Scientist: How does an antibody grip a site where hydrophobic strand residues lie among acidic and basic side chains? It has to cover the greasy parts without burying charges unpaired. The target is a DUF4388 domain-containing protein from unclassified Planctomycetota.

The target sequence is: MPTLTRTAPALALDTEALYDLLMTAQTADKVTLLFRDGRILTGALLFNHFKGTGRLINVEEESSLDFAIGELRDVKL

The starting antibody Fv is: VH: QVQLVQSGAEVKKPGSSVKVSCKASGGTFNHYTDHWVRQAPGQGLEWMGEIIPVFGEADYNQRFKGRVTITADESTSTAYMELSSLRSEDTAVYYCARTGGTLEQPLIVIWGQGTLVTVSS VL: DIVMTQTPLSLSVTPGQPASISCRSSQSLLLFGVGRFLHWYLQKPGQSPQLLIYEVSKRASGVPDRFSGSGSGTDFTLKISRVEAEDVGVYYCMQTFGSRRTFGQGTKLEIK

Modelled complex:
Amino acid sequence: MPTLTRTAPALALDTEALYDLLMTAQTADKVTLLFRDGRILTGALLFNHFKGTGRLINVEEESSLDFAIGELRDVKL
Amino acid sequence: QVQLVQSGAEVKKPGSSVKVSCKASGGTFNHYTDHWVRQAPGQGLEWMGEIIPVFGEADYNQRFKGRVTITADESTSTAYMELSSLRSEDTAVYYCARTGGTLEQPLIVIWGQGTLVTVSS
Amino acid sequence: DIVMTQTPLSLSVTPGQPASISCRSSQSLLLFGVGRFLHWYLQKPGQSPQLLIYEVSKRASGVPDRFSGSGSGTDFTLKISRVEAEDVGVYYCMQTFGSRRTFGQGTKLEIK
Repeated sequence: MPTLTRTAPALALDTEALYDLLMTAQTADKVTLLFRDGRILTGALLFNHFKGTGRLINVEEESSLDFAIGELRDVKL
Repeated sequence: QVQLVQSGAEVKKPGSSVKVSCKASGGTFNHYTDHWVRQAPGQGLEWMGEIIPVFGEADYNQRFKGRVTITADESTSTAYMELSSLRSEDTAVYYCARTGGTLEQPLIVIWGQGTLVTVSS
Repeated sequence: DIVMTQTPLSLSVTPGQPASISCRSSQSLLLFGVGRFLHWYLQKPGQSPQLLIYEVSKRASGVPDRFSGSGSGTDFTLKISRVEAEDVGVYYCMQTFGSRRTFGQGTKLEIK
């Protein structure tokens, strides 16, 4: 049962906190990912919690982006 | 065809403050991060900080020790950088840059034209 | 801070000849086997910087294929297979691995 303990700061969260947010985000219709390079992307999430990787999907545009947890600094629901 | 247009050059005295604006025109990304980068004459690029306007979240280069404040007005697609307690070594061209993208075009970086700030006594 | 060190700092090249610019980081830019945190910018004379290469090896839109990037960990390279007059400017590497973005000190490319 992951819980958000605080508002995410502008700095990158540690890996454990990102993992917990991604586990929670799997239940959301859409998730917004904040990348270390400054990208902000929204879509449906497929998360492989064993590998720490995921795919962000925009069904309407038929597009997707693969990512690793380490590329993120935050997850917004 | 997004452009970032910055406010005009400024001449400031030591100890004062400057606020540079950066406005997007010709369209916009859904969500983006705005960065501020400066370049002293004949020198390289130095990242000053960033802001994510939709969340109001800013982060700063600690080398400026609280002298820099970055803000944004998402409704006008405008970011601002204010540098206080100006010194002569703050003479530089100040650039804004916008990072955005979509899942189709995953990384786009647009730069403003730069704003010369001259600090002289 | 992650220090990015470029070599050489200045490069003079005969048109049509190759050029190579090295960028070394003070710490590895790999995280969970991912090394997409190194980017290259070009600042042509009198212009703002522009994105040239992102995620180590991906060319930005409109960048000719004579530009290529490679590397991993701490060592990265930008190559120009045949330098043209329009390639003059200062090349910067930049890392997005850490919470602070840092640039290399720049490599000035000139035509000989």

Colleague: All structures and binding effects here come from computation, not measurement. Numbering is sequential along each chain. HC and LC mark the antibody's heavy and light chains, and unmarked residues are the target's. Each step builds on the best design so far, the reference.

Scientist: What do HC T33F, HC F55R and HC G101T do together?

Colleague: Predicted affinity decreases sharply. In the reference, HC T33 hydrogen-bonds to the G38 backbone, HC F55 rests against L34 and K76, and HC G101 grazes L41. The variant cannot be placed reliably. Phenylalanine cannot make threonine's hydrogen bond, but any of the replacements may be responsible.

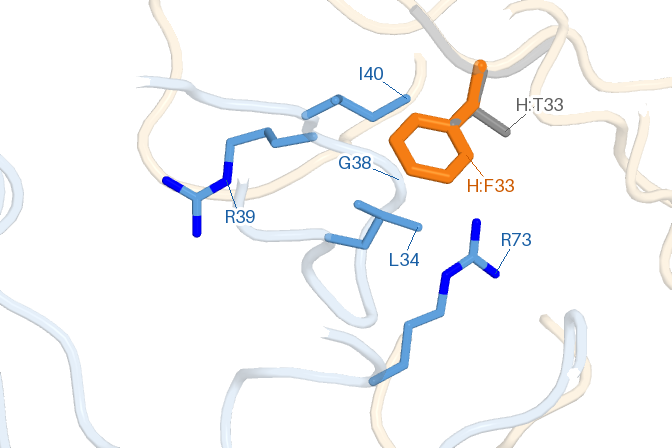
HC T33F is overlaid on the reference pose near L34, G38, R39, I40 and R73, with the old side chain gray, the new orange and target residues blue. Here and below, any dashes link polar atoms that lie close in one sampled model; a bond that most other predictions lack is treated as absent in the text.

Scientist: And LC F32L?

Colleague: It is a better predicted binder and becomes the reference. Phenylalanine touches T15 and I69, whereas leucine keeps only T15. A smaller hydrophobe may fit more comfortably, though the contacts alone don't explain the gain.

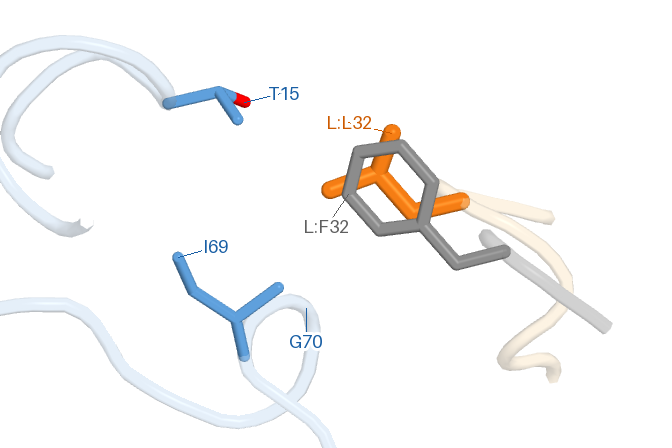
LC F32L is shown with T15, I69 and G70.

Scientist: What about HC A58D, HC D59W and HC G101Y?

Colleague: That makes a far poorer predicted binder. HC D58 skims P9 and A10, HC W59 meets R73, and HC Y101 reaches R39, all from positions with little previous contact. But the pose shifts, and HC L103 loses L56 and I57. The added bulk may displace existing packing.

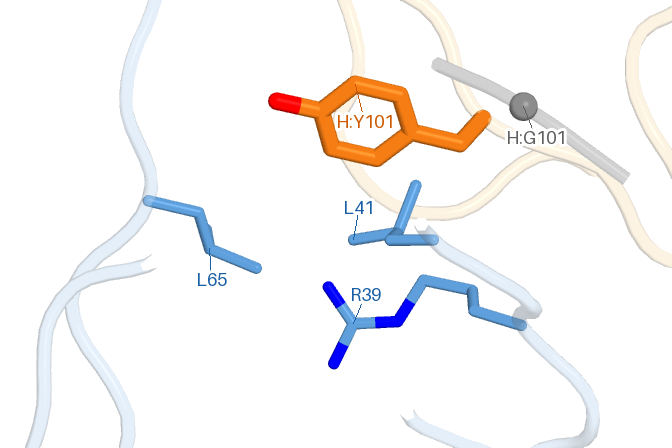
HC G101Y appears with R39, L41 and L65.

Scientist: How does HC H31R fare?

Colleague: Predicted affinity decreases. Both side chains lie against I40, while elsewhere HC L103 loses S64. A long, charged residue may suit this hydrophobic neighbor less well.

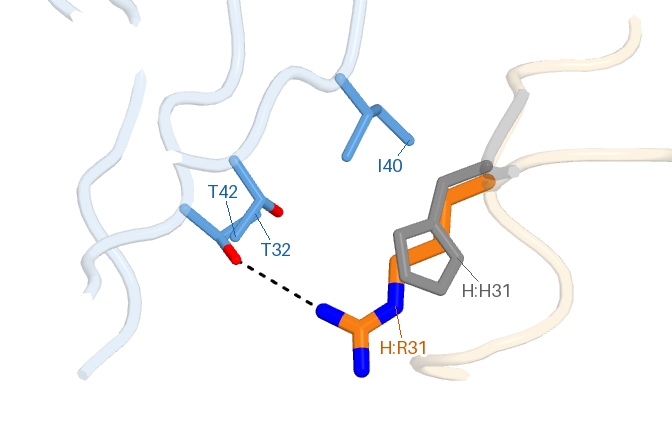
HC H31R is drawn beside T32, I40 and T42.

Scientist: Suppose the step is HC T99D, LC F37V and LC S99G.

Colleague: There is a large decrease in predicted affinity, with no dependable pose. In the reference, HC T99 covers G38 and R39, LC F37 lies against target R36 and E71, and LC S99 brushes A10. Burying an acid or removing the ring could be costly, but these effects aren't separated.

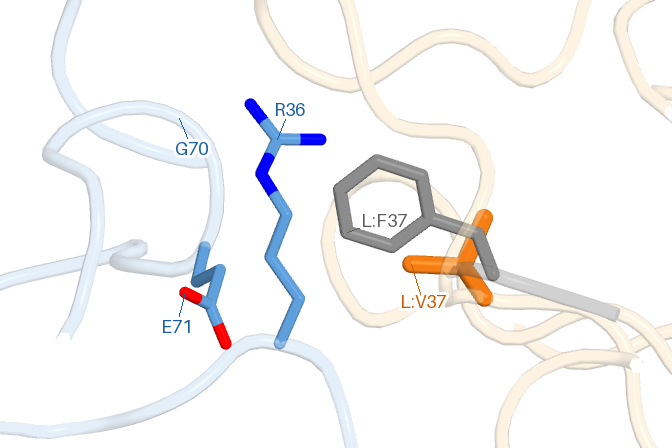
LC F37V is overlaid on the reference pose with target R36, G70 and E71.

Scientist: What follows from HC G101R, HC T102A and LC G98L?

Colleague: A much poorer predicted binder, again of uncertain placement. The original HC residues only graze L41, and LC G98 hardly reaches target R36, so lost contacts explain little. Crowding or altered loop shapes are possibilities.

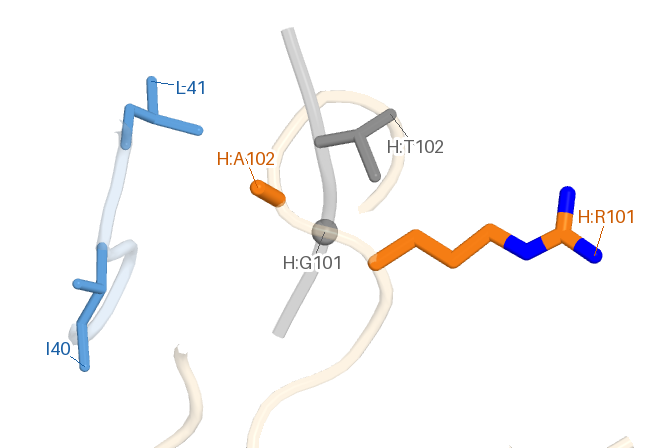
HC G101R and HC T102A are shown near I40 and L41.

Scientist: And LC F97L alone?

Colleague: Predicted affinity is essentially unchanged, so the reference stays. Either residue hydrogen-bonds to target R36 through its own backbone, which probably makes the ring dispensable.

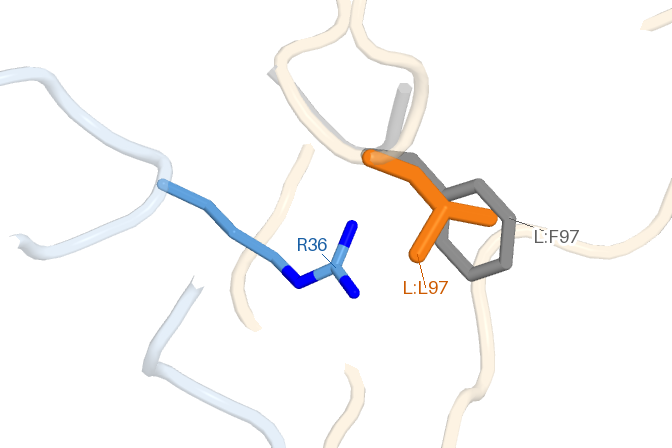
LC F97L appears beside target R36.

Scientist: What about HC T99V, LC S99I and LC R100H?

Colleague: Predicted affinity holds about level, and none is kept. HC V99 retains G38 but loses R39, LC I99 only skims P9, A10 and L11, and LC position 100 has no lasting contact either way. HC T33 gains I40 and LC R101 gains a hydrogen bond to the D37 backbone, without net benefit.

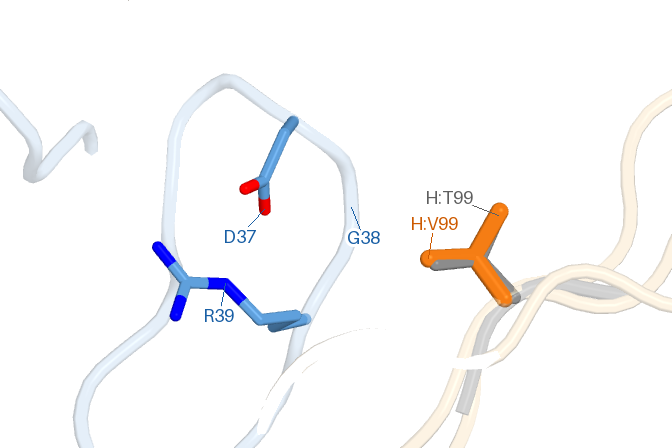
HC T99V is shown with D37, G38 and R39.

Scientist: And HC T99V and LC R100H with LC S99T instead?

Colleague: It is a comparable predicted binder, leaving the reference in place. HC V99 keeps both G38 and R39, and LC T99 brushes L11. HC T33 gains I40 while LC L31 loses G70. Valine resembles threonine in shape, so the hydroxyl at HC position 99 seems unnecessary.

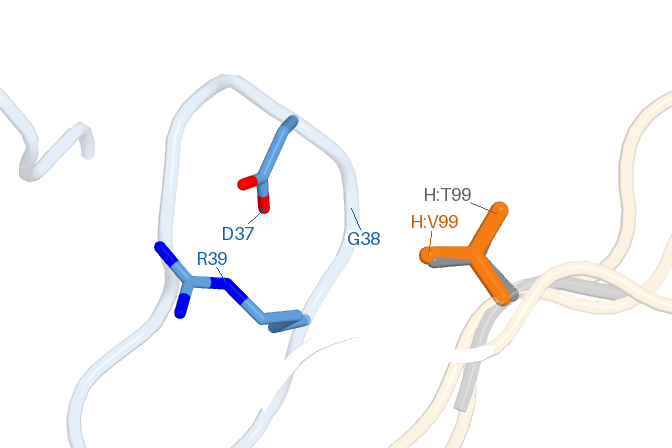
D37, G38 and R39 are drawn around HC T99V.

Scientist: What if HC T99V comes with LC R36F and LC R101S?

Colleague: Predicted affinity decreases steeply, and no trustworthy pose emerges. In the reference, LC R36 forms a salt bridge with E71, and LC R101 hydrogen-bonds to the backbone of target R36. Since the valine is tolerated elsewhere, losing one or both arginines is the likelier cause.

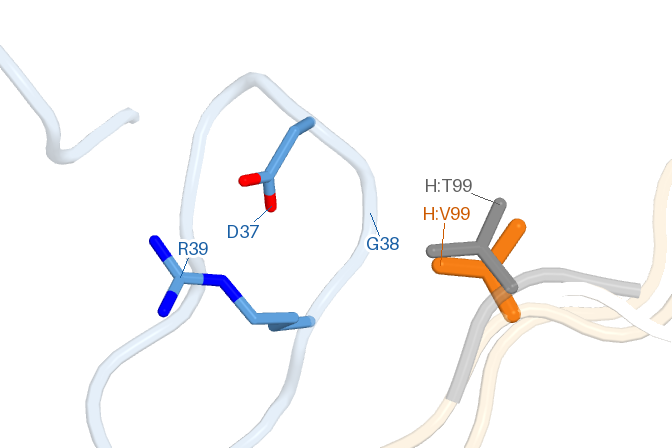
This variant's HC T99V appears with D37, G38 and R39.

Scientist: How about HC L103Q, LC T96N and LC G98P?

Colleague: The result is a far poorer predicted binder whose pose is unresolved. HC L103, in CDR-H3, ordinarily nestles among strand residues including L41, L56, I57 and S63, where polar glutamine plausibly fits badly. However, LC T96N alters a contact with D37, and proline may distort CDR-L3, so the cause remains open.

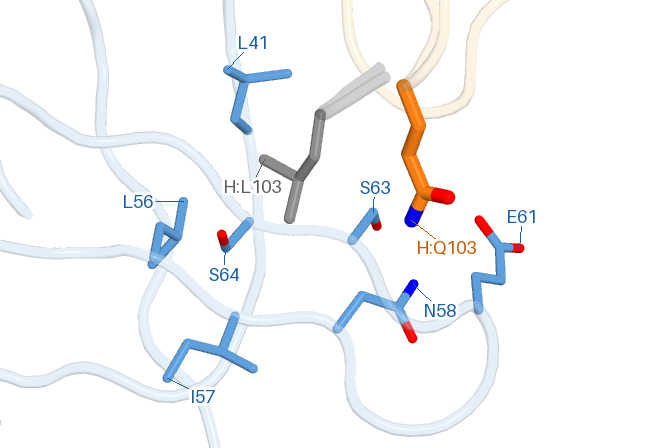
HC L103Q is overlaid on the reference pose among L41, L56, I57, N58, E61, S63 and S64.

Scientist: What do HC A58T, LC G98Q and LC S99I do?

Colleague: Predicted affinity increases, and all three enter the reference. LC I99 now leans on R73, perhaps against its aliphatic stem, where serine only brushed A10. LC R101 gains a hydrogen bond to the D37 backbone, and HC E104 is no longer close to the like-charged E61. HC T58 and LC Q98 make little or no contact, yet LC S99I brings no gain with its earlier partners, so the combination may matter.

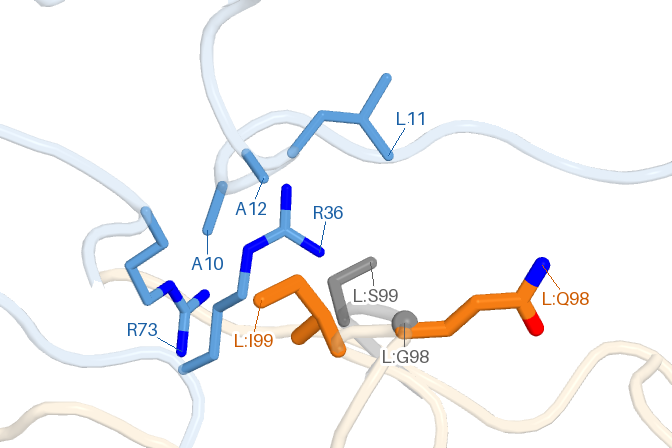
LC S99I and LC G98Q are shown with target A10, L11, A12, R36 and R73.

Scientist: And HC H31I with LC Q98G and LC I99S?

Colleague: Predicted affinity decreases greatly. HC I31 keeps I40 and adds T32, but LC S99 gives up R73. The LC R101 bond to D37 disappears, HC E104 approaches E61 again, and packing is lost between HC T33 and G38 and between HC F55 and L34. The reversions probably undo the preceding gain, and HC H31I may add its own cost.

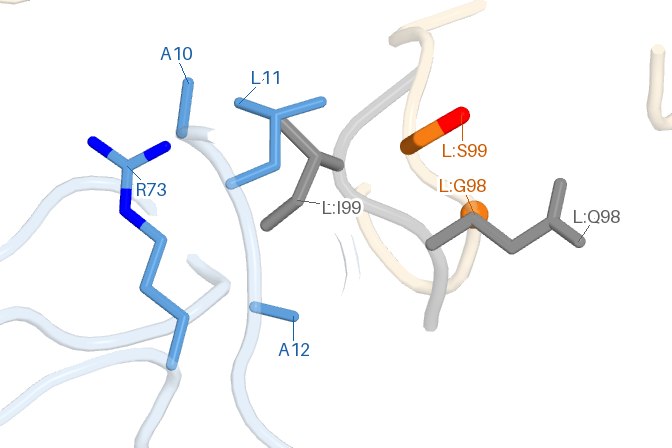
LC I99S and LC Q98G appear with A10, L11, A12 and R73.

Scientist: What happens with HC T58G, HC L107F and LC R36F?

Colleague: It is a much poorer predicted binder. HC G58 gains a backbone hydrogen bond to R6, and HC F107 touches D37 and R39 as leucine does. LC F36 still meets E71 but cannot form the salt bridge. The pose shifts, and HC L103 loses L65. Both steps containing LC R36F fare badly, suggesting that the charge pair matters, though neither isolates it.

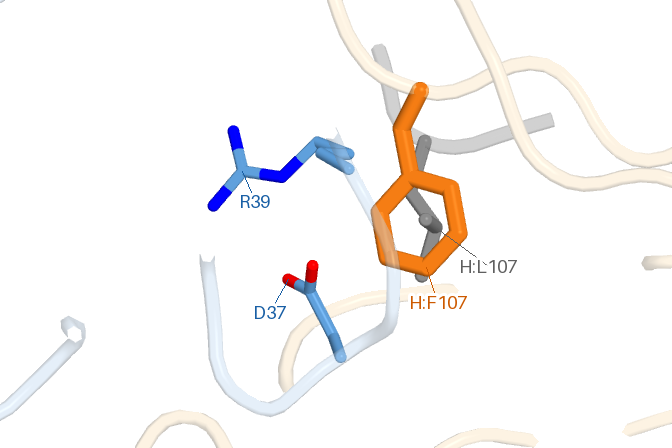
HC L107F is drawn beside D37 and R39.

Scientist: What about HC T99V, HC I108Q and LC F97L?

Colleague: This is a better predicted binder and the new reference. HC V99 keeps G38, LC L97 keeps its backbone bond, and HC position 108 stays out of steady contact. The gains lie elsewhere: HC T33 meets I40, LC L31 meets target R36, and LC L32 meets G70. The loops may settle differently, but no single replacement can take the credit.

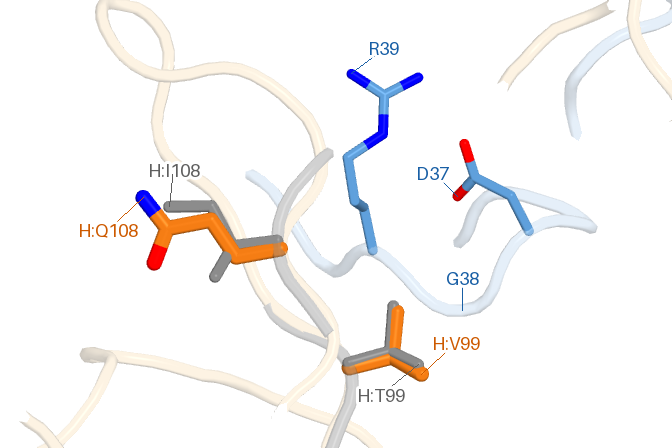
HC T99V and HC I108Q are shown with D37, G38 and R39.

Scientist: And HC I52A?

Colleague: Predicted affinity decreases. Isoleucine sits against I40, whereas alanine scarcely reaches I40 or L34. HC F55 picks up L33 and I40, and HC V54 gains a backbone bond to K76. However, HC E57 loses its K76 salt bridge, HC L107 loses D37, and LC L31 loses target R36. The rearrangement apparently cannot make up for the missing bulk.

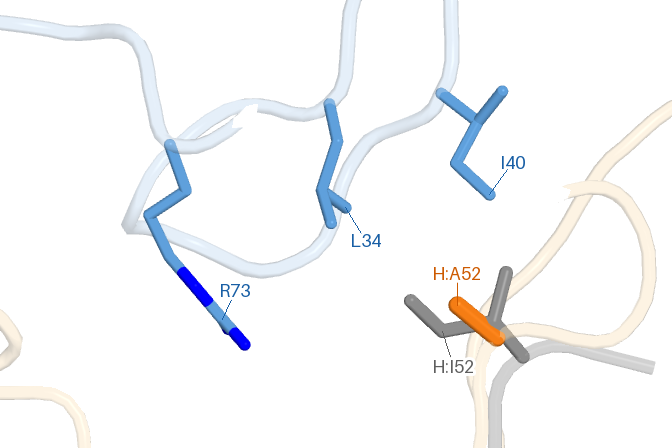
HC I52A appears with L34, I40 and R73.

Scientist: Which design comes out best overall?

Colleague: The one carrying HC A58T, HC T99V, HC I108Q, LC F32L, LC F97L, LC G98Q and LC S99I, a far better predicted binder than the start.

Its sequence is: VH: QVQLVQSGAEVKKPGSSVKVSCKASGGTFNHYTDHWVRQAPGQGLEWMGEIIPVFGETDYNQRFKGRVTITADESTSTAYMELSSLRSEDTAVYYCARVGGTLEQPLQVIWGQGTLVTVSS VL: DIVMTQTPLSLSVTPGQPASISCRSSQSLLLLGVGRFLHWYLQKPGQSPQLLIYEVSKRASGVPDRFSGSGSGTDFTLKISRVEAEDVGVYYCMQTLQIRRTFGQGTKLEIK

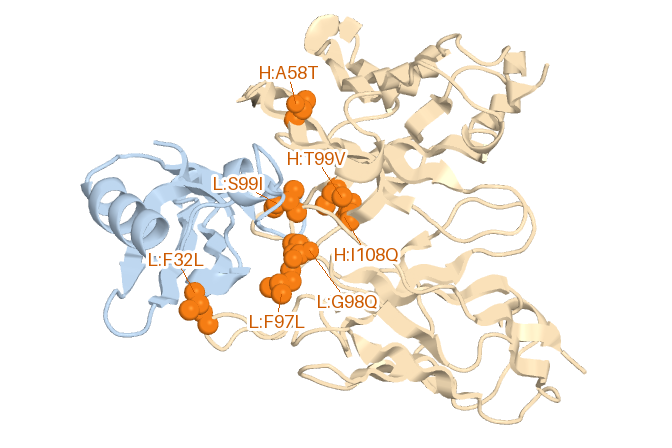
The whole final complex shows the target in pale blue, the binder in pale orange and side chains that differ from the start as orange spheres.

Scientist: So what does this target want from a binder?

Colleague: The predictions favor hydrophobic cover for its strands: HC L103 against L41, L56 and I57, HC I52 against I40, and HC F55 against L34. They also retain hydrogen-bond donors for the target backbone from R36 to G38, supplied by HC T33 and LC R101. Complementary charges pair LC R36 with E71, LC E55 with R39, HC E50 with R73, and HC E57 with K76.

Single replacements give the clearest preferences: leucine over phenylalanine at LC 32, isoleucine over alanine at HC 52, and histidine over arginine at HC 31. LC 97 accepts leucine or phenylalanine, and isoleucine at LC 99 appears useful with suitable neighbors. Less certainly, since the evidence comes from combined replacements, the predictions favor avoiding larger residues at HC 101, a polar residue at HC 103, and loss of the positive charge at LC 36.